The target is a universal stress protein from Paenibacillaceae.

Target sequence: MNYHHILAAYDGSKASEKALTHAVKIVGSHPGSRLTVAHVVTRLPYSLAGYGLVLTDGIQEKIQEYENTLLQQMTDKIESLPYASIAVLKGNAATAILEHATENNCDLIIIGNRGLGPIREWMLGSVSHEVVQQAKIPVLIIK

Starting nanobody (VHH), numbered sequentially along the chain: EVQLVESGGGVVQPGGSLRLSCVASRIDYSLETMAWYRQTPGNQRDWLATISIFGSTGYADSVKGRFTVSRDNAKNTVYLQMNSLRPEDTALYYCRDRNRFYWGQGTLVTVSS

The two are predicted to dock like this:
């Protein structure tokens, strides 16, 4: 079974780290395959502006540091892969992932089962659930 | 067809500074996640820094603290500020579109007395 363009969703969670590691292994064993590592940014000023909140002080700095850490982690894993790319998207996470996959003719989405504690690790997080419900291509969920 | 255009290279003394710029050849092409690389003759391109459209950044250990990647979205331009330059920083510098695999043509930086 060959996939030509895999989209791996990444948010820094343990499940998303496993998902990215798995996606890298698949791409590395199939010459000509492409990988997009997609992260949907929670732009706190944009999201909170919708709720009428104002960001002050060091909160915006902490969000930027977190996003820097994620970008560093993504880059460290994939910069040596000749056919890997990074997409930093905005908006609703599931919608952004699905639209990007369609626009770029991805044929597999790999995503973690985010939002689970140990007792509920069989349950899907809200993003993973929506991606599975709406996707028109295979979705591989990594626990 | 889109080309990325680097500029700002040149000859500088050790300890000096340069600021590189990266733009797209087409006005309707928006820069998104962009990265800087450099290459010396006979070697592969080395990653230096990456910047997302929202300003998050990552750096190679070899340039942390000396190089700063930045962007001006109103000008659709990405920059690399290079400080405390050393002779080993002499290389051809490229920008790359991390979303779409486009490379720039490169701009030469020479650090010498």
């Amino acid at each position: 079974m060959n996939y030509h363009h895999i989209l791996a969703a990444y948010d820094g969670s343990k499940a998303s780290e496993k998902a990215l590691t798995h996606a890298v292994k698949i791409v590395g064993s199939h010459p000509g395959s492409r990988l997009t590592v997609a992260h949907v940014v929670t732009r706190l000023p944009y999201s909170l502006a919708g709720y009428g909140l104002v960001l002050t002080d060091g909160i915006q700095e902490k969000i930027q540091e977190y996003e820097n850490t994620l970008l560093q982690q993504m880059t460290d894993k994939i910069e040596s892969l000749p056919y890997a790319s990074i997409a930093v998207l905005k908006g609703n996470a599931a919608t952004a992932i699905l639209e990007h996959a369609t626009e770029n003719n991805c044929d597999l989405i790999i995503i973690g089962n985010r939002g689970l504690g140990p007792i509920r690790e069989w349950m899907l997080g809200s993003v993973s659930h929506e991606v599975v419900q709406q996707a028109k291509i295979p979705v591989l969920i990594i626990k | 067809e889109v080309q990325l255009v680097e500029s700002g290279g040149g000859v500088v003394q050790p300890g000096g500074s340069l600021r590189l710029s990266c733009v797209a050849s087409r006005i309707d092409y928006s820069l998104e996640t962009m990265a800087w690389y450099r290459q010396t003759p006979g070697n592969q391109r080395d990653w230096l820094a990456t910047i997302s459209i929202f300003g998050s950044t990552g750096y190679a250990d070899s340039v942390k603290g000396r190089f700063t990647v930045s962007r001006d979205n109103a000008k659709n331009t990405v920059y690399l500020q290079m400080n405390s330059l050393r002779p080993e920083d002499t290389a051809l510098y490229y920008c790359r579109d991390r979303n779409r695999f486009y490379w720039g043509q490169g701009t030469l930086v020479t650090v010498s007395s």

All structures and binding changes here come from a structure prediction model's assessment of each variant, not from measurement.

## Trial 1: S56R+R96Q

These replacements alter the binder's Ser56 in CDR2 and Arg96 in CDR3. The starting design has no reliable pose, so neither has known contacts. The model estimates that the pair diminishes binding. The variant cannot be placed confidently either, leaving no structural explanation.

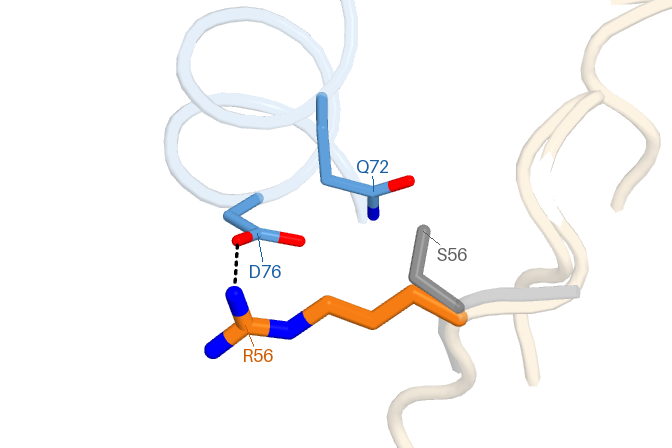
S56R near target Gln72 and Asp76, with the old binder overlaid on the new pose, the old side chain gray, the new one orange and target residues blue. Here and below, any dashes link polar atoms that lie close in one sampled model; some don't hold up in repeat predictions, and the text doesn't count them.

## Trial 2: T33Q

Thr33 lies in the binder's CDR1, with no assignable partner yet. Predicted affinity following T33Q turns out lower. The pose is still uncertain, so I cannot say why, and the starting design remains the parent sequence.

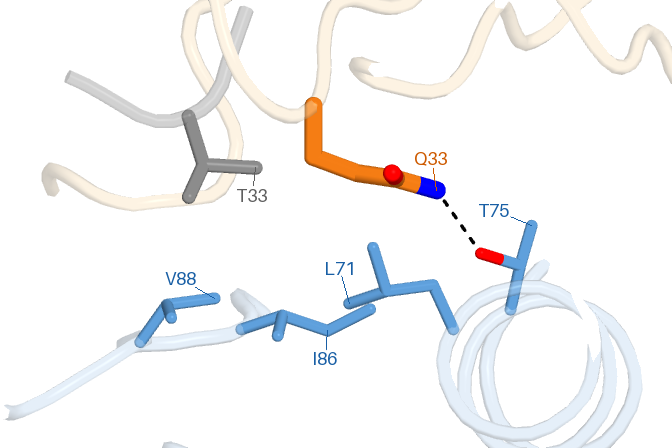
T33Q with target Leu71, Thr75, Ile86 and Val88.

## Trial 3: I53Q

The binder's Ile53, in CDR2, likewise has no established contacts. The computed call on I53Q is a large improvement, making it the parent sequence. A defined pose emerges, with Gln53 hydrogen bonding to the backbone of Val88 on a target strand. Isoleucine's side chain cannot make that bond, and the amide plausibly helps fix the loop in place.

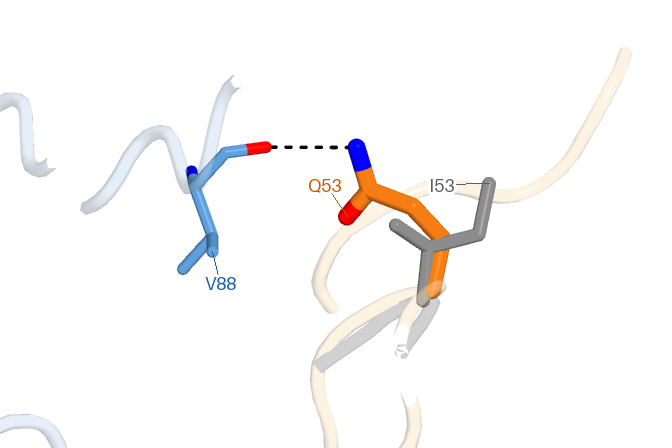
I53Q with target Val88.

## Trial 4: T50N+G58S

Both binder positions are in CDR2 and face a target helix: Thr50 rests against Leu71, while Gly58 grazes Leu71 and Gln72. The model reports severely impaired binding, and the pose becomes unreliable. Asparagine may suit the leucine less well than threonine with its methyl group, but the two replacements cannot be separated.

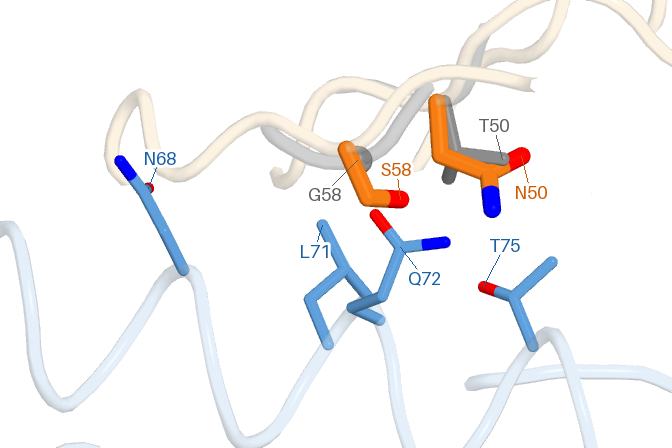
T50N+G58S overlaid on the earlier pose, with target Asn68, Leu71, Gln72 and Thr75.

## Trial 5: T50K+Y59F

Here the binder's Thr50, against target Leu71, changes alongside CDR2's Tyr59, whose backbone hydrogen bonds to target Gln72. Predicted binding drops sharply, and no dependable pose remains. Phenylalanine could keep a backbone bond, so I suspect the long, charged lysine beside a hydrophobic residue.

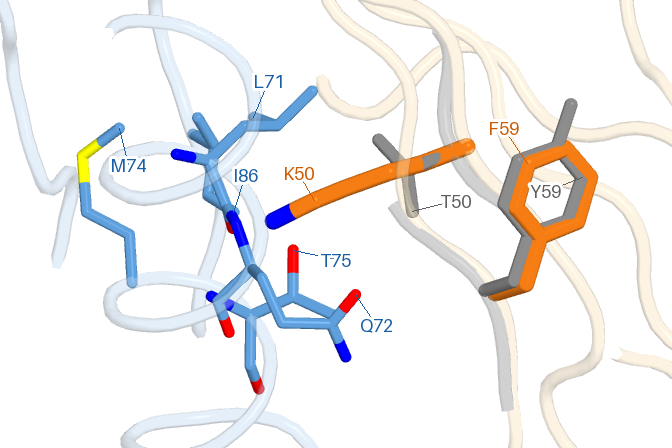
T50K+Y59F overlaid on the earlier pose, with target Leu71, Gln72, Met74, Thr75 and Ile86.

## Trial 6: F54V+Y59L

The binder's CDR2 residue Phe54 lies across target Val41, Val88, Leu89 and Lys90, while Tyr59 has its backbone bond to target Gln72. In a word, the prediction is worse. Leu59 keeps that bond, but Val54 reaches only Val88 and Lys90, probably being too short to cover the patch. The binder's Thr33 gains a hydrogen bond to the target's Ile86 backbone, but Gln53 loses its bond and Ser56 leaves target Leu71.

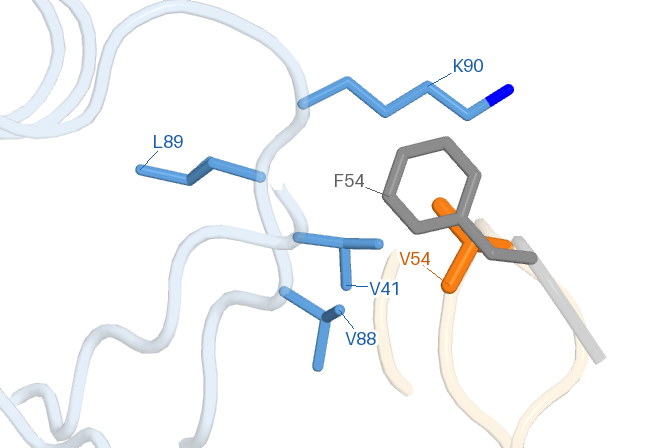
F54V with target Val41, Val88, Leu89 and Lys90.

## Trial 7: F54L+F101L

The binder's Phe54 covers that same patch, and Phe101 in CDR3 sits against target Tyr83 and Ala84. The model estimates that the two leucines greatly boost binding, and both enter the parent sequence.

Leu54 keeps every partner but Leu89, and Leu101 contacts Tyr83 and Ser85. The binder's Arg98 now forms a main-chain hydrogen bond with target Ile86, while framework residues Tyr37 and Trp47 engage target Glu79. A smaller residue at 101 may let CDR3 settle against the strand, though neither replacement is tested alone.

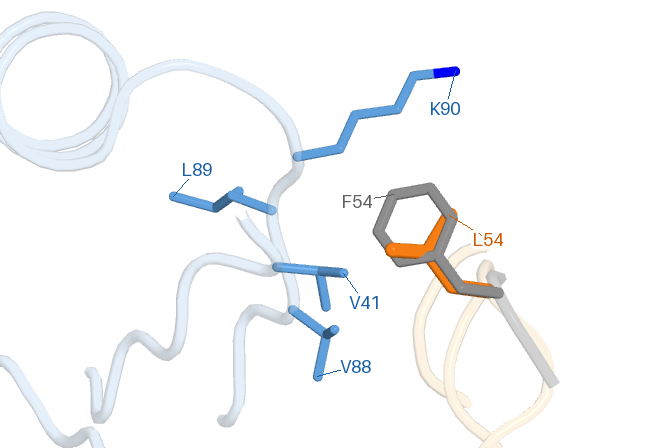
F54L with target Val41, Val88, Leu89 and Lys90.

## Trial 8: Y59R+L101K

The binder's Tyr59 bonds through its backbone to target Gln72, and Leu101 leans on target Tyr83 and Ser85. Computed affinity with both made basic turns out much lower. Arg59 keeps the bond, but Lys101 finds no stable partner. Although Thr33 gains a bond to the target's Ile86 backbone, the binder's Arg98 and Asn99 lose their backbone bonds to the strand. Nonpolar packing at 101 probably supports CDR3.

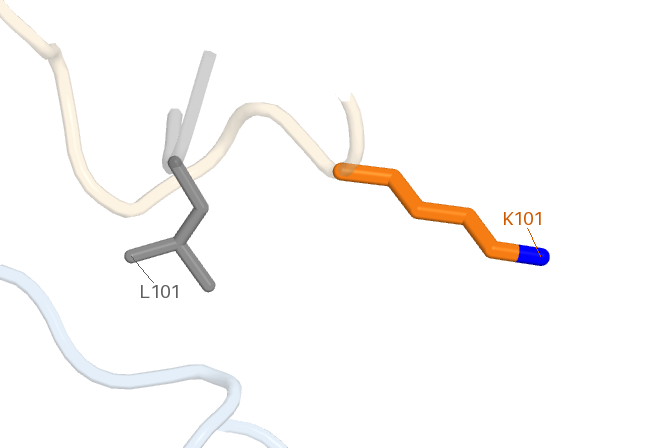
L101K with the old binder overlaid on the new pose and no target residue near enough to draw.

## Trial 9: S56D

The binder's Ser56 nestles against Glu67, Asn68 and Leu71 on the target helix. The model's call is greatly weakened binding, with no trustworthy pose. Aspartate's short side chain would hold a negative charge close to Glu67 and the nonpolar Leu71, a likely source of trouble.

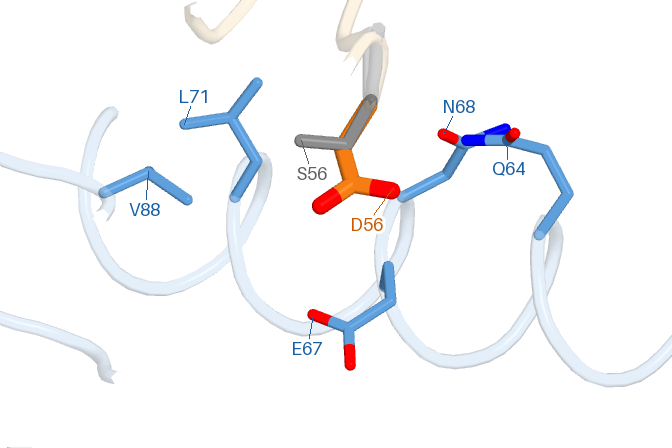
S56D overlaid on the earlier pose, with target Gln64, Glu67, Asn68, Leu71 and Val88.

## Trial 10: S56G+L101I

This pair changes the binder's Ser56, on the target helix, and Leu101, against target Tyr83 and Ser85. The output indicates badly impaired binding, and the pose is again uncertain. Glycine removes side-chain packing and isoleucine branches closer to the backbone than leucine, so either could be responsible.

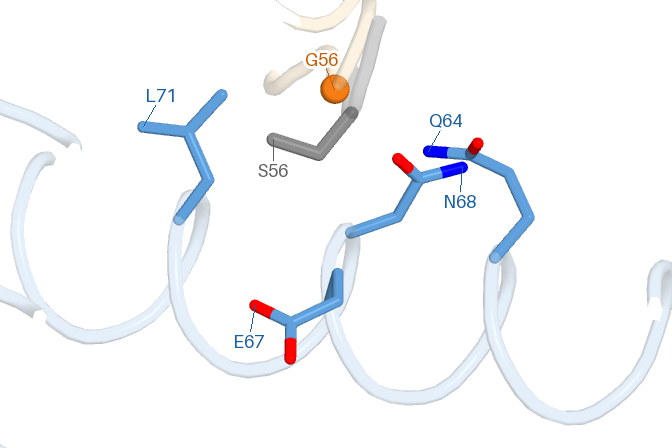
S56G with target Gln64, Glu67, Asn68 and Leu71.

## Trial 11: L54F+R98L

The binder's Leu54 touches target Val41, Val88 and Lys90. Its Arg98 forms a salt bridge with target Glu79, bonds to the Ala84 backbone and pairs main chains with Ile86. Predicted binding rises, and this becomes the parent sequence.

Phe54 recovers Leu89, while Leu98 keeps only the main-chain bond. The binder's Tyr37 switches to the backbone of Glu79, Leu101 adds Ala84, and Asn99 loses its bond to target Ser85. The salt bridge appears dispensable, and fuller nonpolar packing may account for the gain.

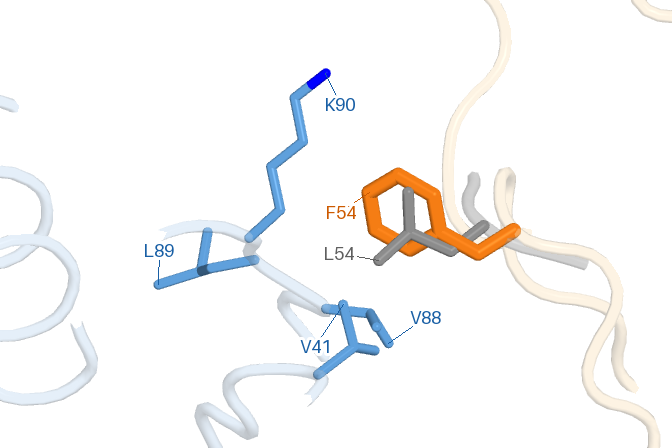
L54F with target Val41, Val88, Leu89 and Lys90.

## Trial 12: F54Y+S56L+G58S+N99D

The binder's Phe54 covers its target patch, Ser56 and Gly58 face the helix, and Asn99 brushes target Arg34 and Ser85 through Ala87. Summed up in a word, the forecast is worse.

Tyr54 loses Val41 and Leu89, and Leu56 retains only Glu67. Ser58 packs against Leu71 and Gln72 and bonds to target Thr75, while Asp99 makes only glancing contacts. The packing lost at 54 and 56 probably outweighs what serine adds.

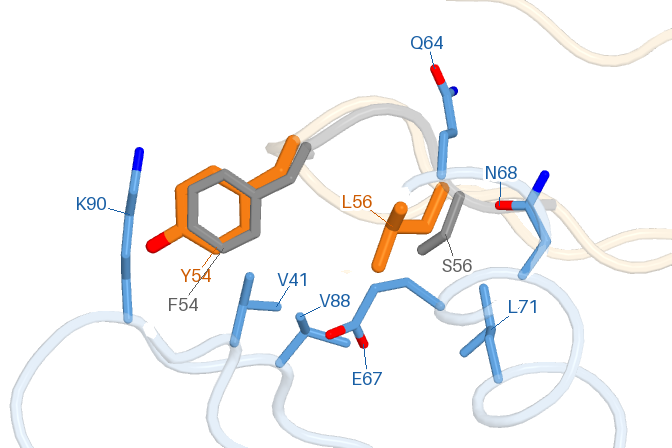
F54Y+S56L with target Val41, Glu67, Asn68, Leu71, Val88 and Lys90.

## Trial 13: T33I+F54G

The binder's Thr33 rests on target Ile86, and Phe54 spans the patch around Val88. The model estimates that these replacements greatly diminish binding. Ile33 still meets Ile86, but Gly54 holds nothing steadily. The binder's Ser52 and Gln53 also release Val88, Tyr37 loses its bond, and new helix contacts fail to compensate. Losing the ring is the likelier cause.

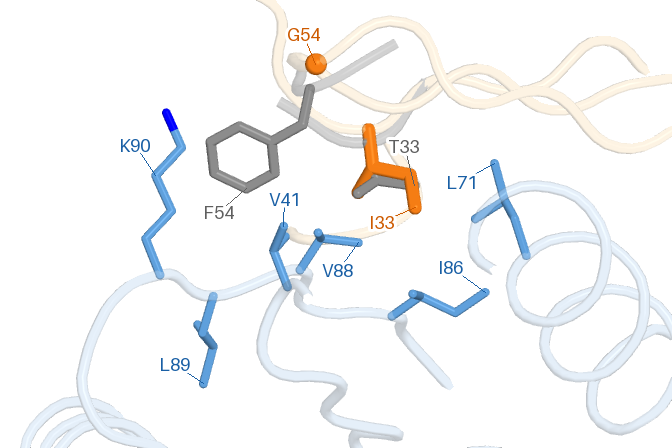
F54G+T33I with target Val41, Leu71, Ile86, Val88, Leu89 and Lys90.

## Trial 14: S56G+G58P+Y59G+L98N

The binder's Ser56, Gly58 and Tyr59 line the target helix from Glu67 to Gln72, and Leu98 pairs main chains with target Ile86. Modelled affinity turns out far lower.

The pose shifts: Gly56 bonds through its backbone to Asn68 and Pro58 meets Leu71, but Gly59 disengages and Asn98 merely brushes target Ala87. The binder's Tyr37 and Trp47 release target Glu79. Two glycines and a proline could well reshape CDR2, though no single replacement can be blamed.

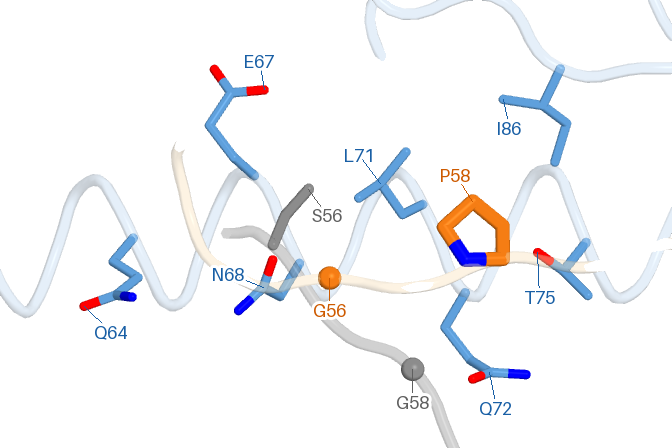
S56G+G58P with target Gln64, Glu67, Asn68, Leu71, Gln72, Thr75 and Ile86.

## Trial 15: S52V+F54L+G55L+G58T

All four lie in the binder's CDR2. Ser52 contacts target Val88, Phe54 covers its patch, Gly55 bonds through its backbone to target Gln64, and Gly58 skims the helix. The computed verdict is much weaker binding.

The binder shifts, putting Thr58 against target Glu65 and Asn68. Val52 and Leu55 make only slight contact, and Leu54 has no steady partner. Since leucine at 54 was accommodated earlier, I suspect the added bulk at 52, 55 or 58.

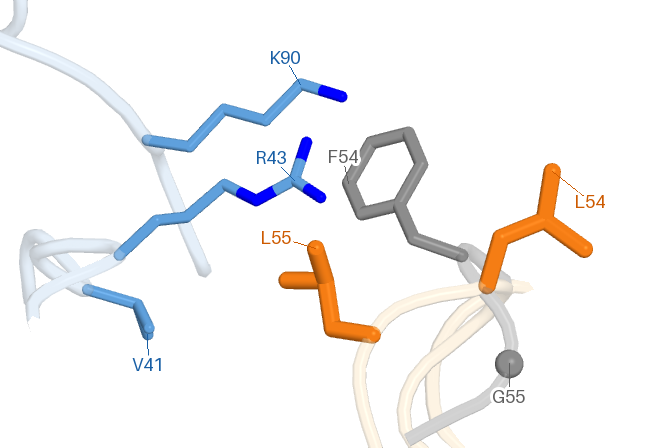
F54L+G55L with the old binder overlaid on the new pose, beside target Val41, Arg43 and Lys90.

## Trial 16: T33V+S56E+G58A+N99S

The binder's Thr33 sits on target Ile86 and Ser56 on Glu67, Asn68 and Leu71. Gly58 only skims the helix, as Asn99 does the strand. The model returns improved binding, and all four replacements join the parent sequence.

Val33 contacts both Ile86 and Val88, Ala58 packs against Leu71 and Gln72, and Ser99 bonds to the Ile86 backbone. The binder's Leu98 also picks up target Ile78. Glu56 lies near the like-charged Glu67 but forms a salt bridge with target Arg43, which the shorter aspartate perhaps cannot reach. Any of these gains may contribute.

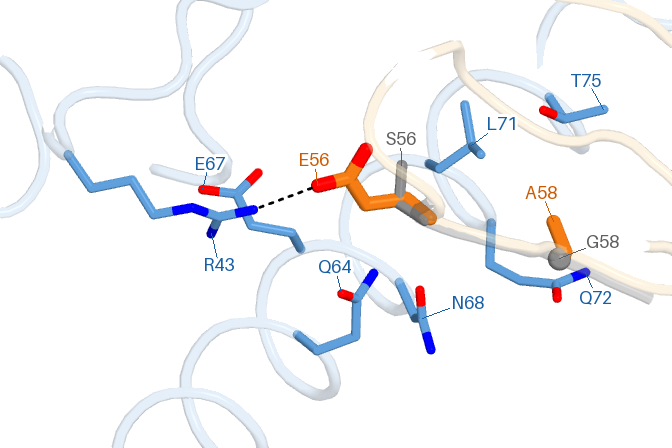
S56E+G58A with target Arg43, Gln64, Glu67, Asn68, Leu71, Gln72 and Thr75.

## Trial 17: L98M

The binder's Leu98 packs against target Ile78 and Ile86 and shares a main-chain bond with the latter. Given L98M, predicted binding stays about level, and the parent sequence is retained. Met98 loses the packing but keeps the bond, suggesting that the backbone pairing matters more here.

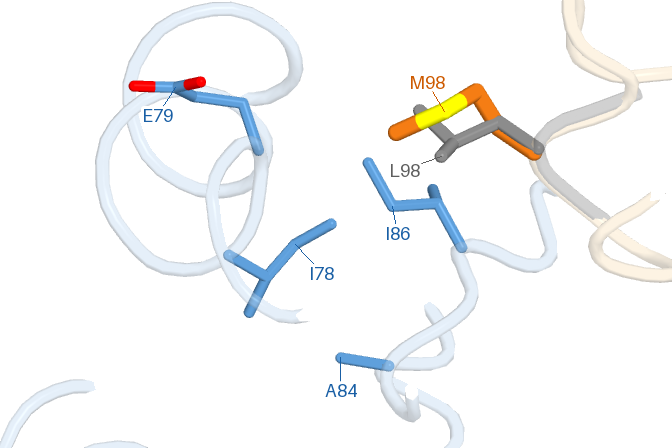
L98M with target Ile78, Glu79, Ala84 and Ile86.

## Trial 18: S52Q+T57S

In the binder's CDR2, Ser52 sits against target Val88, and the Thr57 backbone bonds to target Asn68. Put briefly, the prediction is far worse. The pose moves, both new residues make only light contact, and the binder's Val33 and Tyr37 lose target Ile86 and Glu79. As with valine at 52, a larger side chain may not fit, although neither is tested alone.

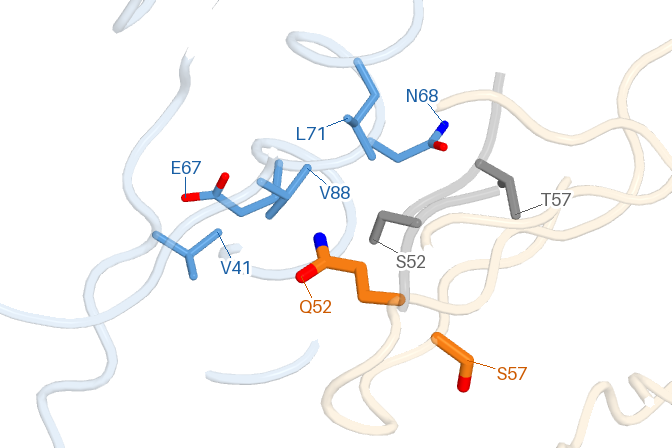
S52Q+T57S with target Val41, Glu67, Asn68, Leu71 and Val88.

## What the target wants

The best design comes from trial 16 and carries T33V+I53Q+S56E+G58A+R98L+N99S+F101L. It has a confident modelled interface and is predicted to bind far better than the start.

Final sequence: EVQLVESGGGVVQPGGSLRLSCVASRIDYSLEVMAWYRQTPGNQRDWLATISQFGETAYADSVKGRFTVSRDNAKNTVYLQMNSLRPEDTALYYCRDLSRLYWGQGTLVTVSS

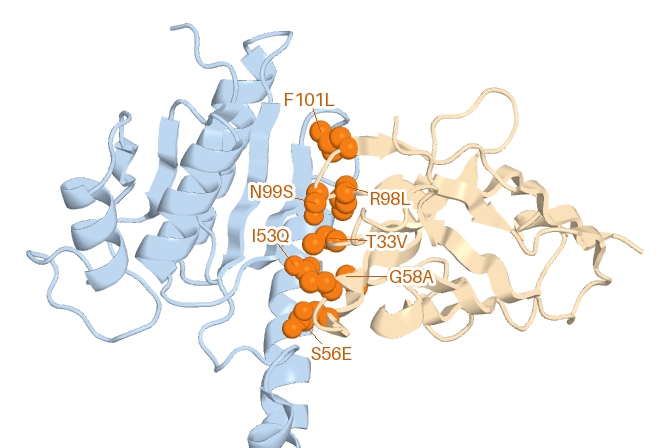
The final complex, with the target pale blue, the binder pale orange and side chains that differ from the start as orange spheres.

The predictions favor a binder that holds both the target's Gln64 to Ile78 helix and its Ala84 to Leu89 strand. Along the strand, they favor hydrogen bonds to the target backbone from binder Gln53, the main chain of 98, and Ser99. Gln53 is the only gain isolated to one replacement. Nonpolar side chains surround these bonds: valine at 33, leucine or methionine at 98, leucine at 101, and phenylalanine or possibly leucine at 54.

Along the helix, the favored CDR2 keeps its backbone bonds from 55, 57 and 59, with Thr50 and a small Ala58 against target Leu71 and Glu56 reaching target Arg43. Framework Tyr37 and Trp47 hold target Glu79, while the binder's Arg96 bonds to the target's Pro82 backbone.

The clearest thing to avoid is aspartate at 56. With less certainty, because they come in combinations, the predictions also disfavor replacing Thr50, enlarging Ser52 or Gly55, putting valine, glycine or tyrosine at 54, glycine at 56, and lysine or isoleucine at 101.